# An antibody Fv against a Bacillales PTS sugar transporter

A tryptophan, the only one in the target sequence, sat on a helix at the binding site, among a histidine, an arginine and a lysine. The target was a PTS sugar transporter from Bacillales, possibly just one domain of it, and the binder was an antibody Fv. All structures and binding outcomes here were computed, and none was measured.

Target: MVLNKSLAKVVVEINETANKFQSSIVIKTDDKTIDAKSILGLTYTVLNSQSFQVEIHGEDEEGAKRAMSHVFWKNNLPIELV

Starting design: VH: DVQLQESGPSLVKPSQTLSLTCSVTGDTKRSVENSWIRKFPGNRLEYMGYVTNSGKTYYNPSLKSRISITRDTSKNQYYLDLNSVTTEDTATYYCANNYLQYWGQGTLVTVSA VL: DIVLTQSPATLSVTPGNSVSLSCRASQSIEEFLHWYQQKSHESPRLLIKFVKILESGIPSRFSGSGSGTDFTLSINSVETEDFGMYFCQQNYDKLPTFGGGTKLEIK

Structure prediction before any mutation:
Amino acid sequence: MVLNKSLAKVVVEINETANKFQSSIVIKTDDKTIDAKSILGLTYTVLNSQSFQVEIHGEDEEGAKRAMSHVFWKNNLPIELV
Amino acid sequence: DVQLQESGPSLVKPSQTLSLTCSVTGDTKRSVENSWIRKFPGNRLEYMGYVTNSGKTYYNPSLKSRISITRDTSKNQYYLDLNSVTTEDTATYYCANNYLQYWGQGTLVTVSA
Amino acid sequence: DIVLTQSPATLSVTPGNSVSLSCRASQSIEEFLHWYQQKSHESPRLLIKFVKILESGIPSRFSGSGSGTDFTLSINSVETEDFGMYFCQQNYDKLPTFGGGTKLEIK
């Protein structure tokens, strides 16, 4: 998968969404576990994975789960909340 | 891709409980939520509620005292119970998945004496 | 509840012409506005999500625009398969709501 302007926007949007919340937001893939609040880790993960398990814990976790699900849906990315 | 199908009675008497089942097949591990929606005669759509994969529910406040949405994860089935129905509950009932991206075929339920 | 008002209620068009359908929200819903098509005897089909993002398989003659409270679905060069009901839907808050619909019919 080649990085382009659309993919960069997707990564930024996911990262900005994650940073709105106090909850821990962790994305798990086949071989990596990364913090959704880290732009560099998120860039690599989006480029190299076709499945995403997202783990969210915190006082605002229900809002965070909804927001993350919406941003993934908007960008045609599959999500599994664990 | 997921496929959804509603099942249950097509005729229910006033004051009884309307009970419907949504059966989900296909790529069910990526399902985030399951919802129920109804369409009244005259084409008005009303969102009824959802249940999430973690079991959290949300119900339309206009139905909150009468509605229950439950699930059986081992069967990939979701259930709607609507208590104390009246003729005003006559509608086509749909189940839907993933923020209303995937819809079942719908089932018409008539509430009549 | 967030009320979505669709206009017109019925829109008659000759195939080949273009149309625009309006959806107005009672408060700002940002970009959380989605469009559905429902033909006779079918379930609703998601056409456009988040104002302007076409679902896979939806023809490019469909497009969406707007933000905040005023939204438009446009169909460039209507085809005979496009006739039916069109609904807007918001999921900005916890209770999703639908517009009253616009019936697109042959003139």

HC and LC mark the binder's heavy and light chains, each numbered sequentially, and residues without a prefix belong to the target. Each variant was made from, and compared with, the best design up to that point, called the reference.

## The W73–K74 patch and the nearby rim

The verdict on HC R30V with LC K49I was sharply reduced predicted binding. HC R30, in CDR-H1, had rested against P78. LC K49, a framework residue, had lain against W73 and K74 and hydrogen-bonded to N76 and the W73 backbone, bonds an isoleucine side chain cannot make. The variant found no reliable pose, and the two edits' effects could not be separated.

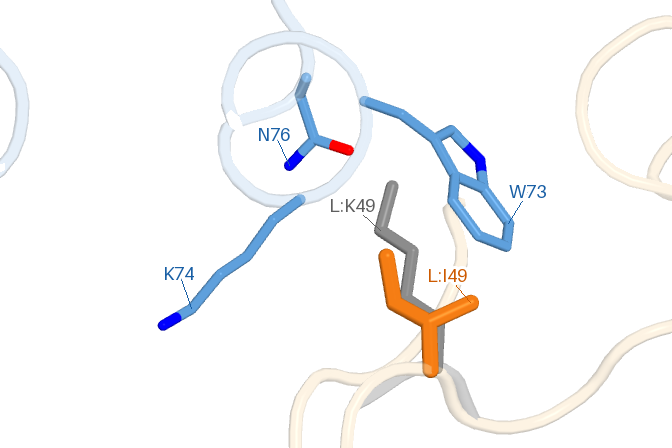
LC K49I near W73, K74 and N76, with the variant laid onto the earlier pose (old side chain gray, new one orange, target residues blue). The close-ups each come from a single predicted structure, whose polar contacts are dashed; some don't hold up in repeat predictions, and the text doesn't count them.

Seemingly, the predicted affinity of HC R30S alone was far lower than the reference's. Serine gave up the arginine's charge and reach toward P78, and the Fv could no longer be placed with confidence. That modest contact hardly explained so large a drop.

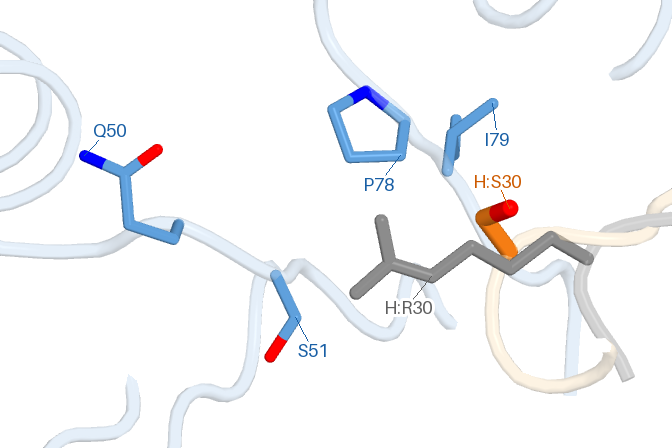
HC R30S beside Q50, S51, P78 and I79.

When it came to LC F50G, predicted binding stayed about where it was. This CDR-L2 phenylalanine had covered W73 and K74, whereas glycine only grazed H70. The pose shifted, losing HC Y99's packing on H70 and LC N91's backbone bond to R66. CDR-H1 gained hydrogen bonds to S51 and N76 and a contact with P78, which may have compensated.

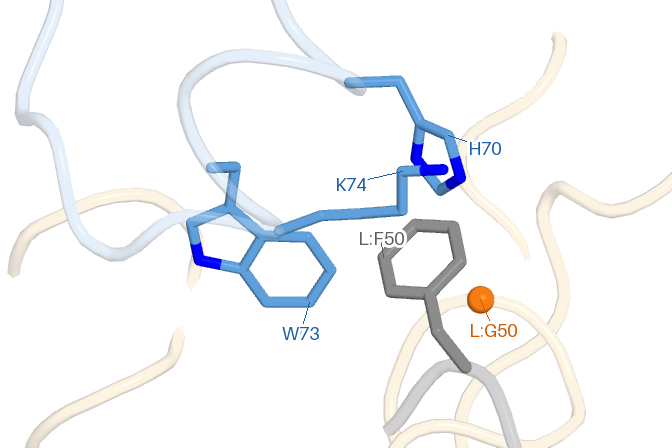
LC F50G with H70, W73 and K74.

The verdict on LC K49Q was much weaker predicted binding. Glutamine can donate hydrogen bonds, but it is shorter than lysine and uncharged, and no dependable pose emerged. Polarity alone appeared insufficient to replace the lysine's contacts with W73, K74 and N76.

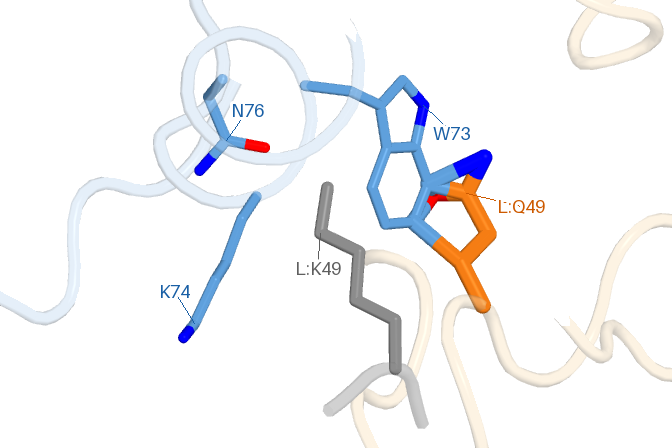
LC K49Q with W73, K74 and N76.

Seemingly, HC Q101I with LC K49M had far lower modelled affinity than the reference. HC Q101, in CDR-H3, had hydrogen-bonded to W73, and methionine approximated the length of LC K49 without its amino group. Both edits thus removed polar partners of the tryptophan, and the pose became uncertain. Neither could be blamed individually.

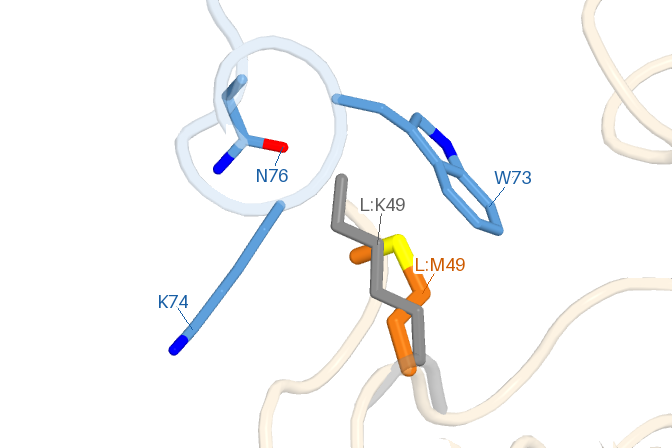
LC K49M near W73, K74 and N76, with the variant laid onto the earlier pose.

When it came to LC E31R with LC E55L, predicted binding got much worse. LC E31, in CDR-L1, had formed a salt bridge with K74 while sitting near the like-charged E13, and LC E55 had only brushed N76. Arginine might have suited E13 but would have repelled K74. That is a plausible cause, though the edits came together and left no trustworthy pose to inspect.

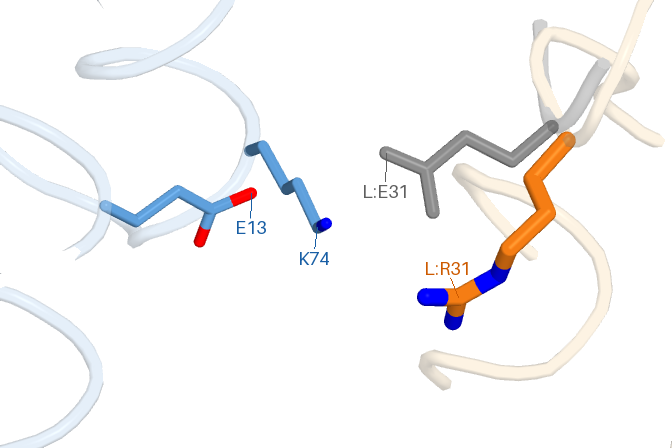
LC E31R near E13 and K74, with the variant laid onto the earlier pose.

The verdict on LC F50K was reduced predicted binding, with no settled pose. The ring against W73 and K74 gave way to a positive charge. Since glycine had been tolerated, placing that charge near K74 was a likelier problem than losing the ring.

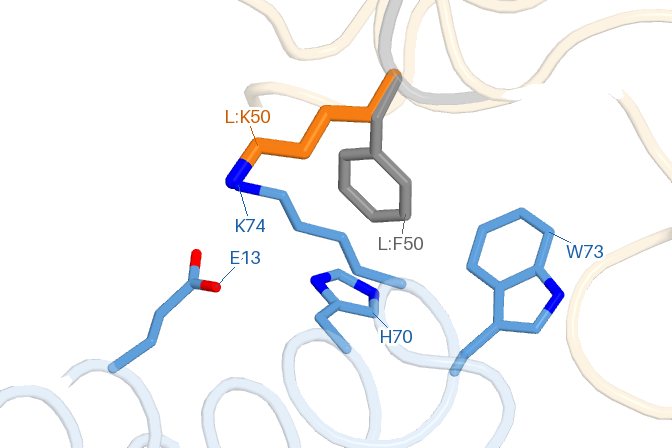
LC F50K near E13, H70, W73 and K74, with the variant laid onto the earlier pose.

## The helix face around H70

Seemingly, the predicted affinity of LC N91D was higher than the reference's. This CDR-L3 position kept its backbone hydrogen bond to R66 and added a hydrogen bond to H70. Aspartate matches asparagine in size but is a stronger acceptor, which probably suited the histidine. The variant became the reference.

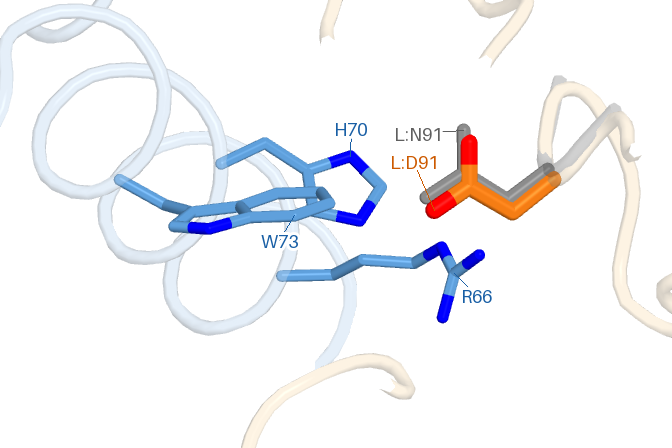
LC N91D with R66, H70 and W73.

When it came to LC D91L, modelled binding got much worse. The aspartate had bonded to both R66 and H70, while the leucine variant had no credible pose. A greasy side chain could not hydrogen-bond to H70 and may have crowded this polar spot.

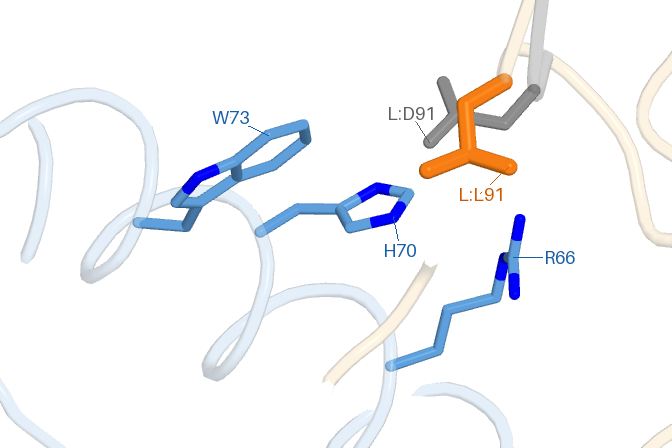
LC D91L near R66, H70 and W73, with the variant laid onto the earlier pose.

The verdict on LC I53F was a large loss of predicted binding. The CDR-L2 isoleucine had leaned on K74, and with phenylalanine the complex could not be modelled confidently. The larger, rigid ring perhaps did not fit beside the lysine.

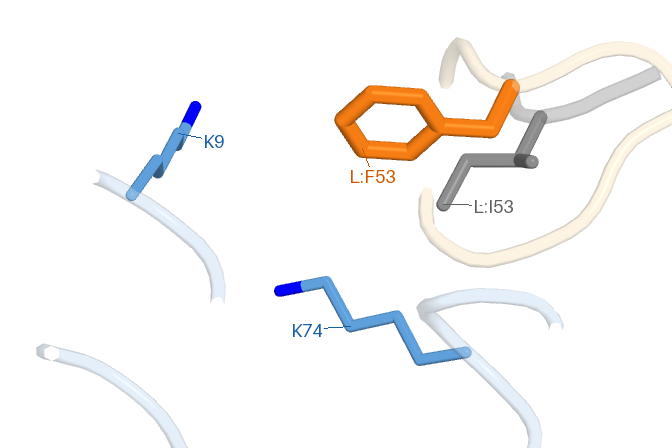
LC I53F with K9 and K74.

Seemingly, LC F50Y had about the same predicted affinity as the reference. Tyrosine kept the packing on H70, W73 and K74 and added hydrogen bonds to H70 and its backbone. New polar contacts also reached E62, R66 and S69, but LC D91 lost its bond to H70 and HC Y99 its packing there. The histidine appeared to have swapped partners for no net gain, and the edit was not kept.

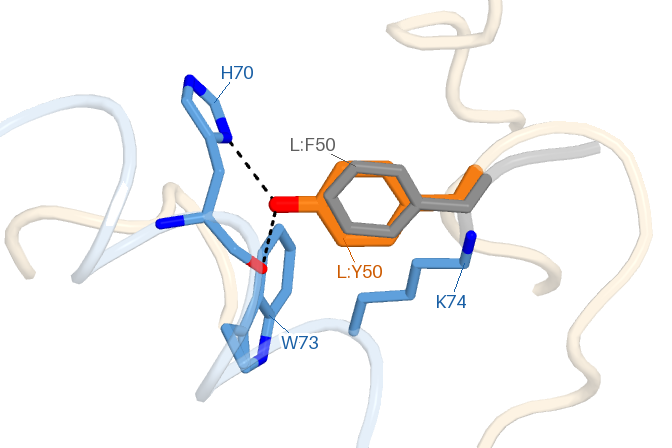
LC F50Y with H70, W73 and K74.

When it came to HC Y99F, predicted binding got better. The CDR-H3 tyrosine had hydrogen-bonded to S69 and lain across S69, H70 and W73. Phenylalanine gave up the bond, kept the packing and extended it to R66. Losing the hydroxyl probably let the ring settle against the helix without burying a polar group. This variant became the reference.

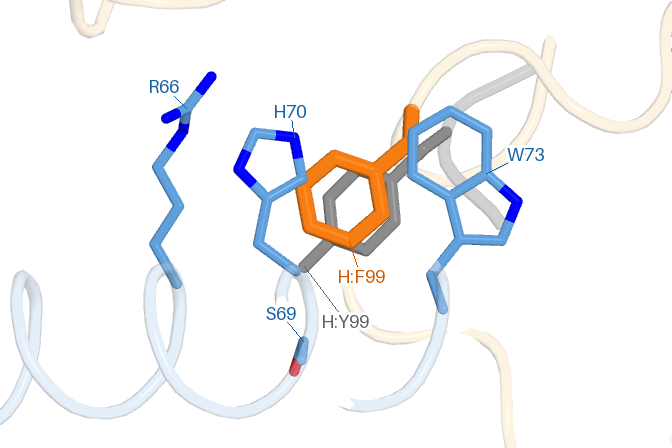
HC Y99F with R66, S69, H70 and W73.

## E62, R66 and the surrounding contacts

The verdict on HC S54E was essentially unchanged predicted binding. The CDR-H2 serine's hydrogen bond to E62 was replaced by two negative charges close together. Meanwhile HC Q101 regained its bond to W73, and LC L46 lost contact with that residue. The position seemed forgiving, but the edit was not kept.

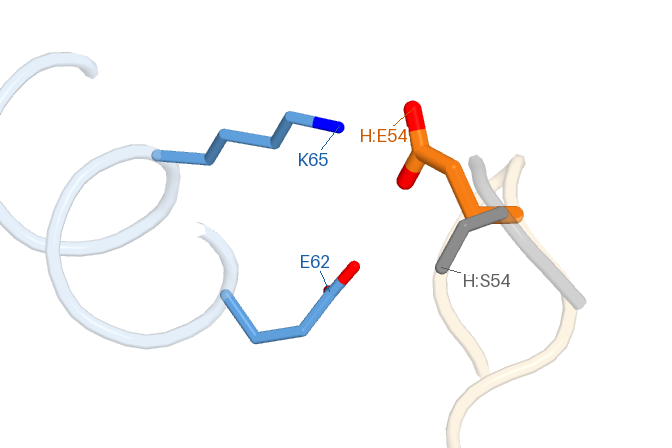
HC S54E with E62 and K65.

Seemingly, HC R30S with LC D93G had higher predicted affinity than the reference. HC S30 left P78 and only skimmed I79, and LC position 93, in CDR-L3, had little contact with R66 before or after. Elsewhere HC N53 came to rest on L81, and HC Q101 hydrogen-bonded to W73. HC R30S alone had fared very badly in the starting design, so its effect may have depended on its surroundings, and neither edit could be credited separately. Both were carried into the new reference.

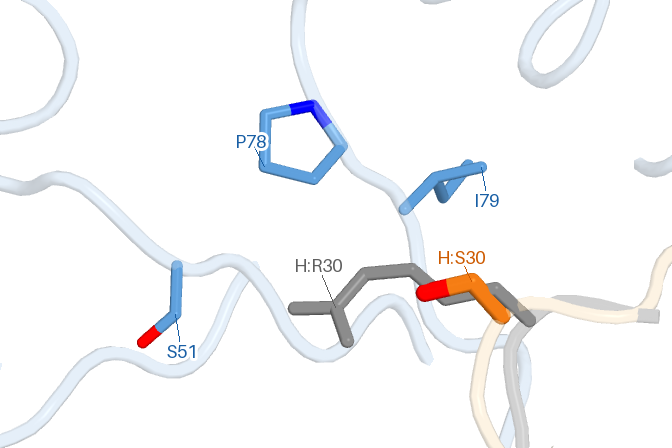
HC R30S with S51, P78 and I79.

When it came to the reversion HC F99Y, predicted binding got much worse. Tyrosine still covered S69, H70 and W73, but it lost R66 and did not recover its old bond to S69. Packing of HC N53 on L81 and of LC E31 on K74 also disappeared. This supported the idea that the hydroxyl hindered a close fit.

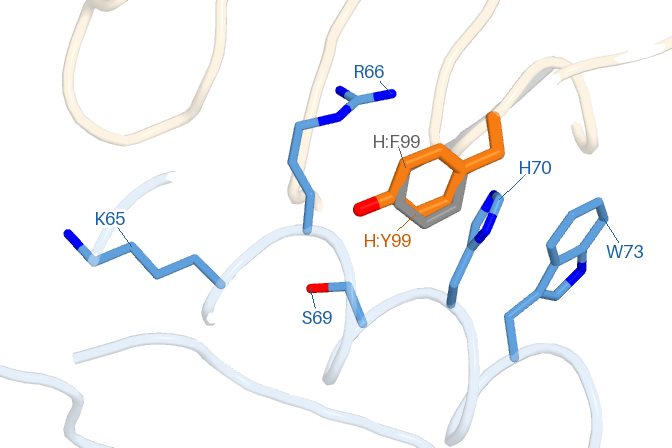
HC F99Y with K65, R66, S69, H70 and W73.

The verdict on LC D91S was about the same predicted binding. Serine kept the hydrogen bond to H70 but lost the packing there and the backbone bond to R66, while LC E31 no longer sat close to E13. A small partner for H70 appeared to matter more than negative charge. The reference kept aspartate.

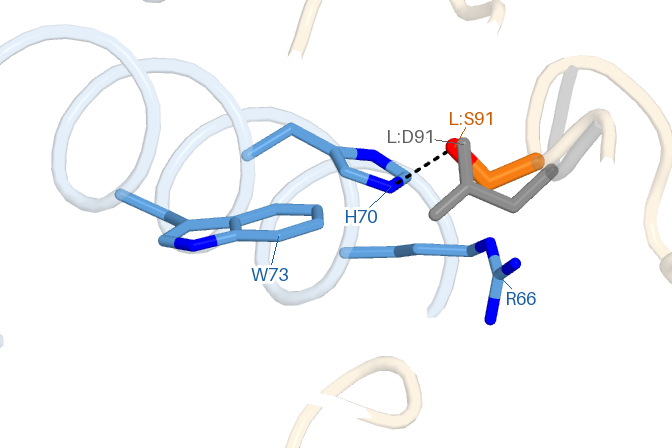
LC D91S with R66, H70 and W73.

Seemingly, the modelled affinity of HC E33P was lower than the reference's. The CDR-H1 glutamate had formed a salt bridge with R66, whereas proline made no lasting contact. The HC also lost contacts with E62, S69 and L81, and new backbone bonds from LC Y92 and LC G93 to R66 did not make up for it. Both the missing charge and proline's constraint on the loop may have contributed.

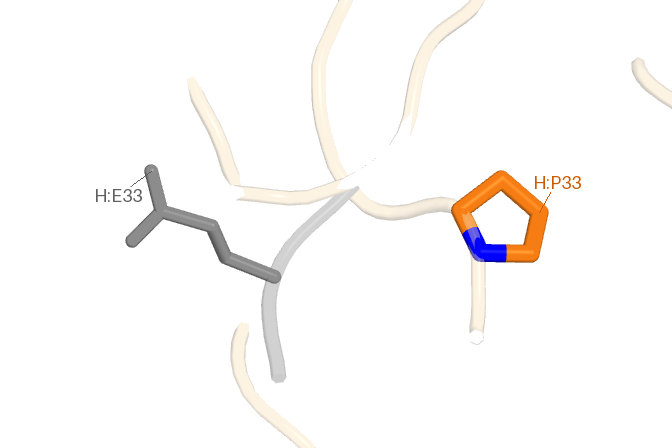
HC E33P, with the old binder laid onto the new pose and no target residue near enough to draw.

When it came to HC Y50F with LC F50W, predicted binding got worse. HC Y50, in CDR-H2, traded its hydrogen bond to R66 for simple packing. LC W50 covered H70, W73 and K74 as phenylalanine had, but HC N53's packing on L81 and LC E31's on K74 were lost. Either the missing hydroxyl or the bulkier ring could have been responsible, and neither edit was kept.

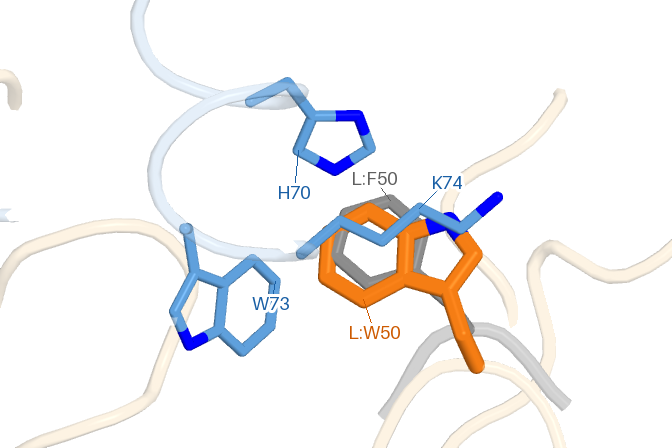
LC F50W with H70, W73 and K74.

## The resulting complex

The best design carried HC R30S, HC Y99F, LC N91D and LC D93G. Its predicted binding was far better than the starting design's, and its interface was modelled with confidence.

Final design: VH: DVQLQESGPSLVKPSQTLSLTCSVTGDTKSSVENSWIRKFPGNRLEYMGYVTNSGKTYYNPSLKSRISITRDTSKNQYYLDLNSVTTEDTATYYCANNFLQYWGQGTLVTVSA VL: DIVLTQSPATLSVTPGNSVSLSCRASQSIEEFLHWYQQKSHESPRLLIKFVKILESGIPSRFSGSGSGTDFTLSINSVETEDFGMYFCQQDYGKLPTFGGGTKLEIK

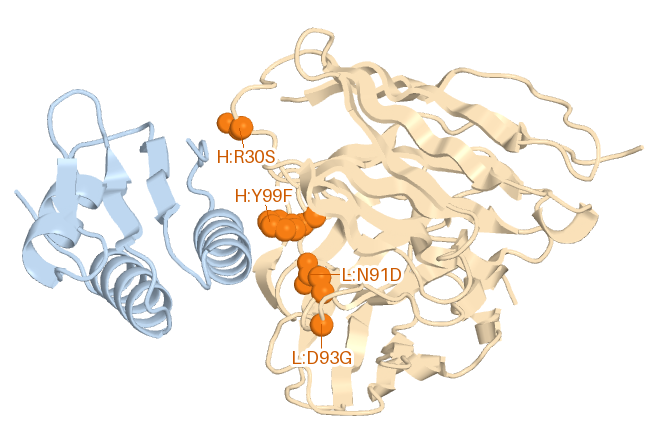
The whole final complex, with the target pale blue, the binder pale orange and the side chains that differ from the start as orange spheres.

## What the target wants

The predictions favored a binder built around the helix face from R66 to K74. At its center they preferred phenylalanine to tyrosine at HC 99, spanning R66, S69, H70 and W73. H70 was best served by a small hydrogen-bonding side chain at LC 91, either aspartate or serine. R66 suited polar partners, with a salt bridge from HC E33 and a hydrogen bond from HC Y50.

Around W73 and K74, the predictions favored lysine at LC 49 and isoleucine at LC 53. The best design also kept HC Q101 bonded to W73 and LC E31 paired with K74, though neither was edited alone. LC 50 accepted phenylalanine, tyrosine or, with a shifted pose, glycine. HC 54 tolerated an acid, and the effect of serine at HC 30 appeared to depend on context.

The predictions argued against replacing LC K49, adding positive charge near K74, or placing leucine at LC 91, phenylalanine at LC 53 or proline at HC 33. An extra hydrogen bond did not always help, and at HC 99 they favored closer packing over one.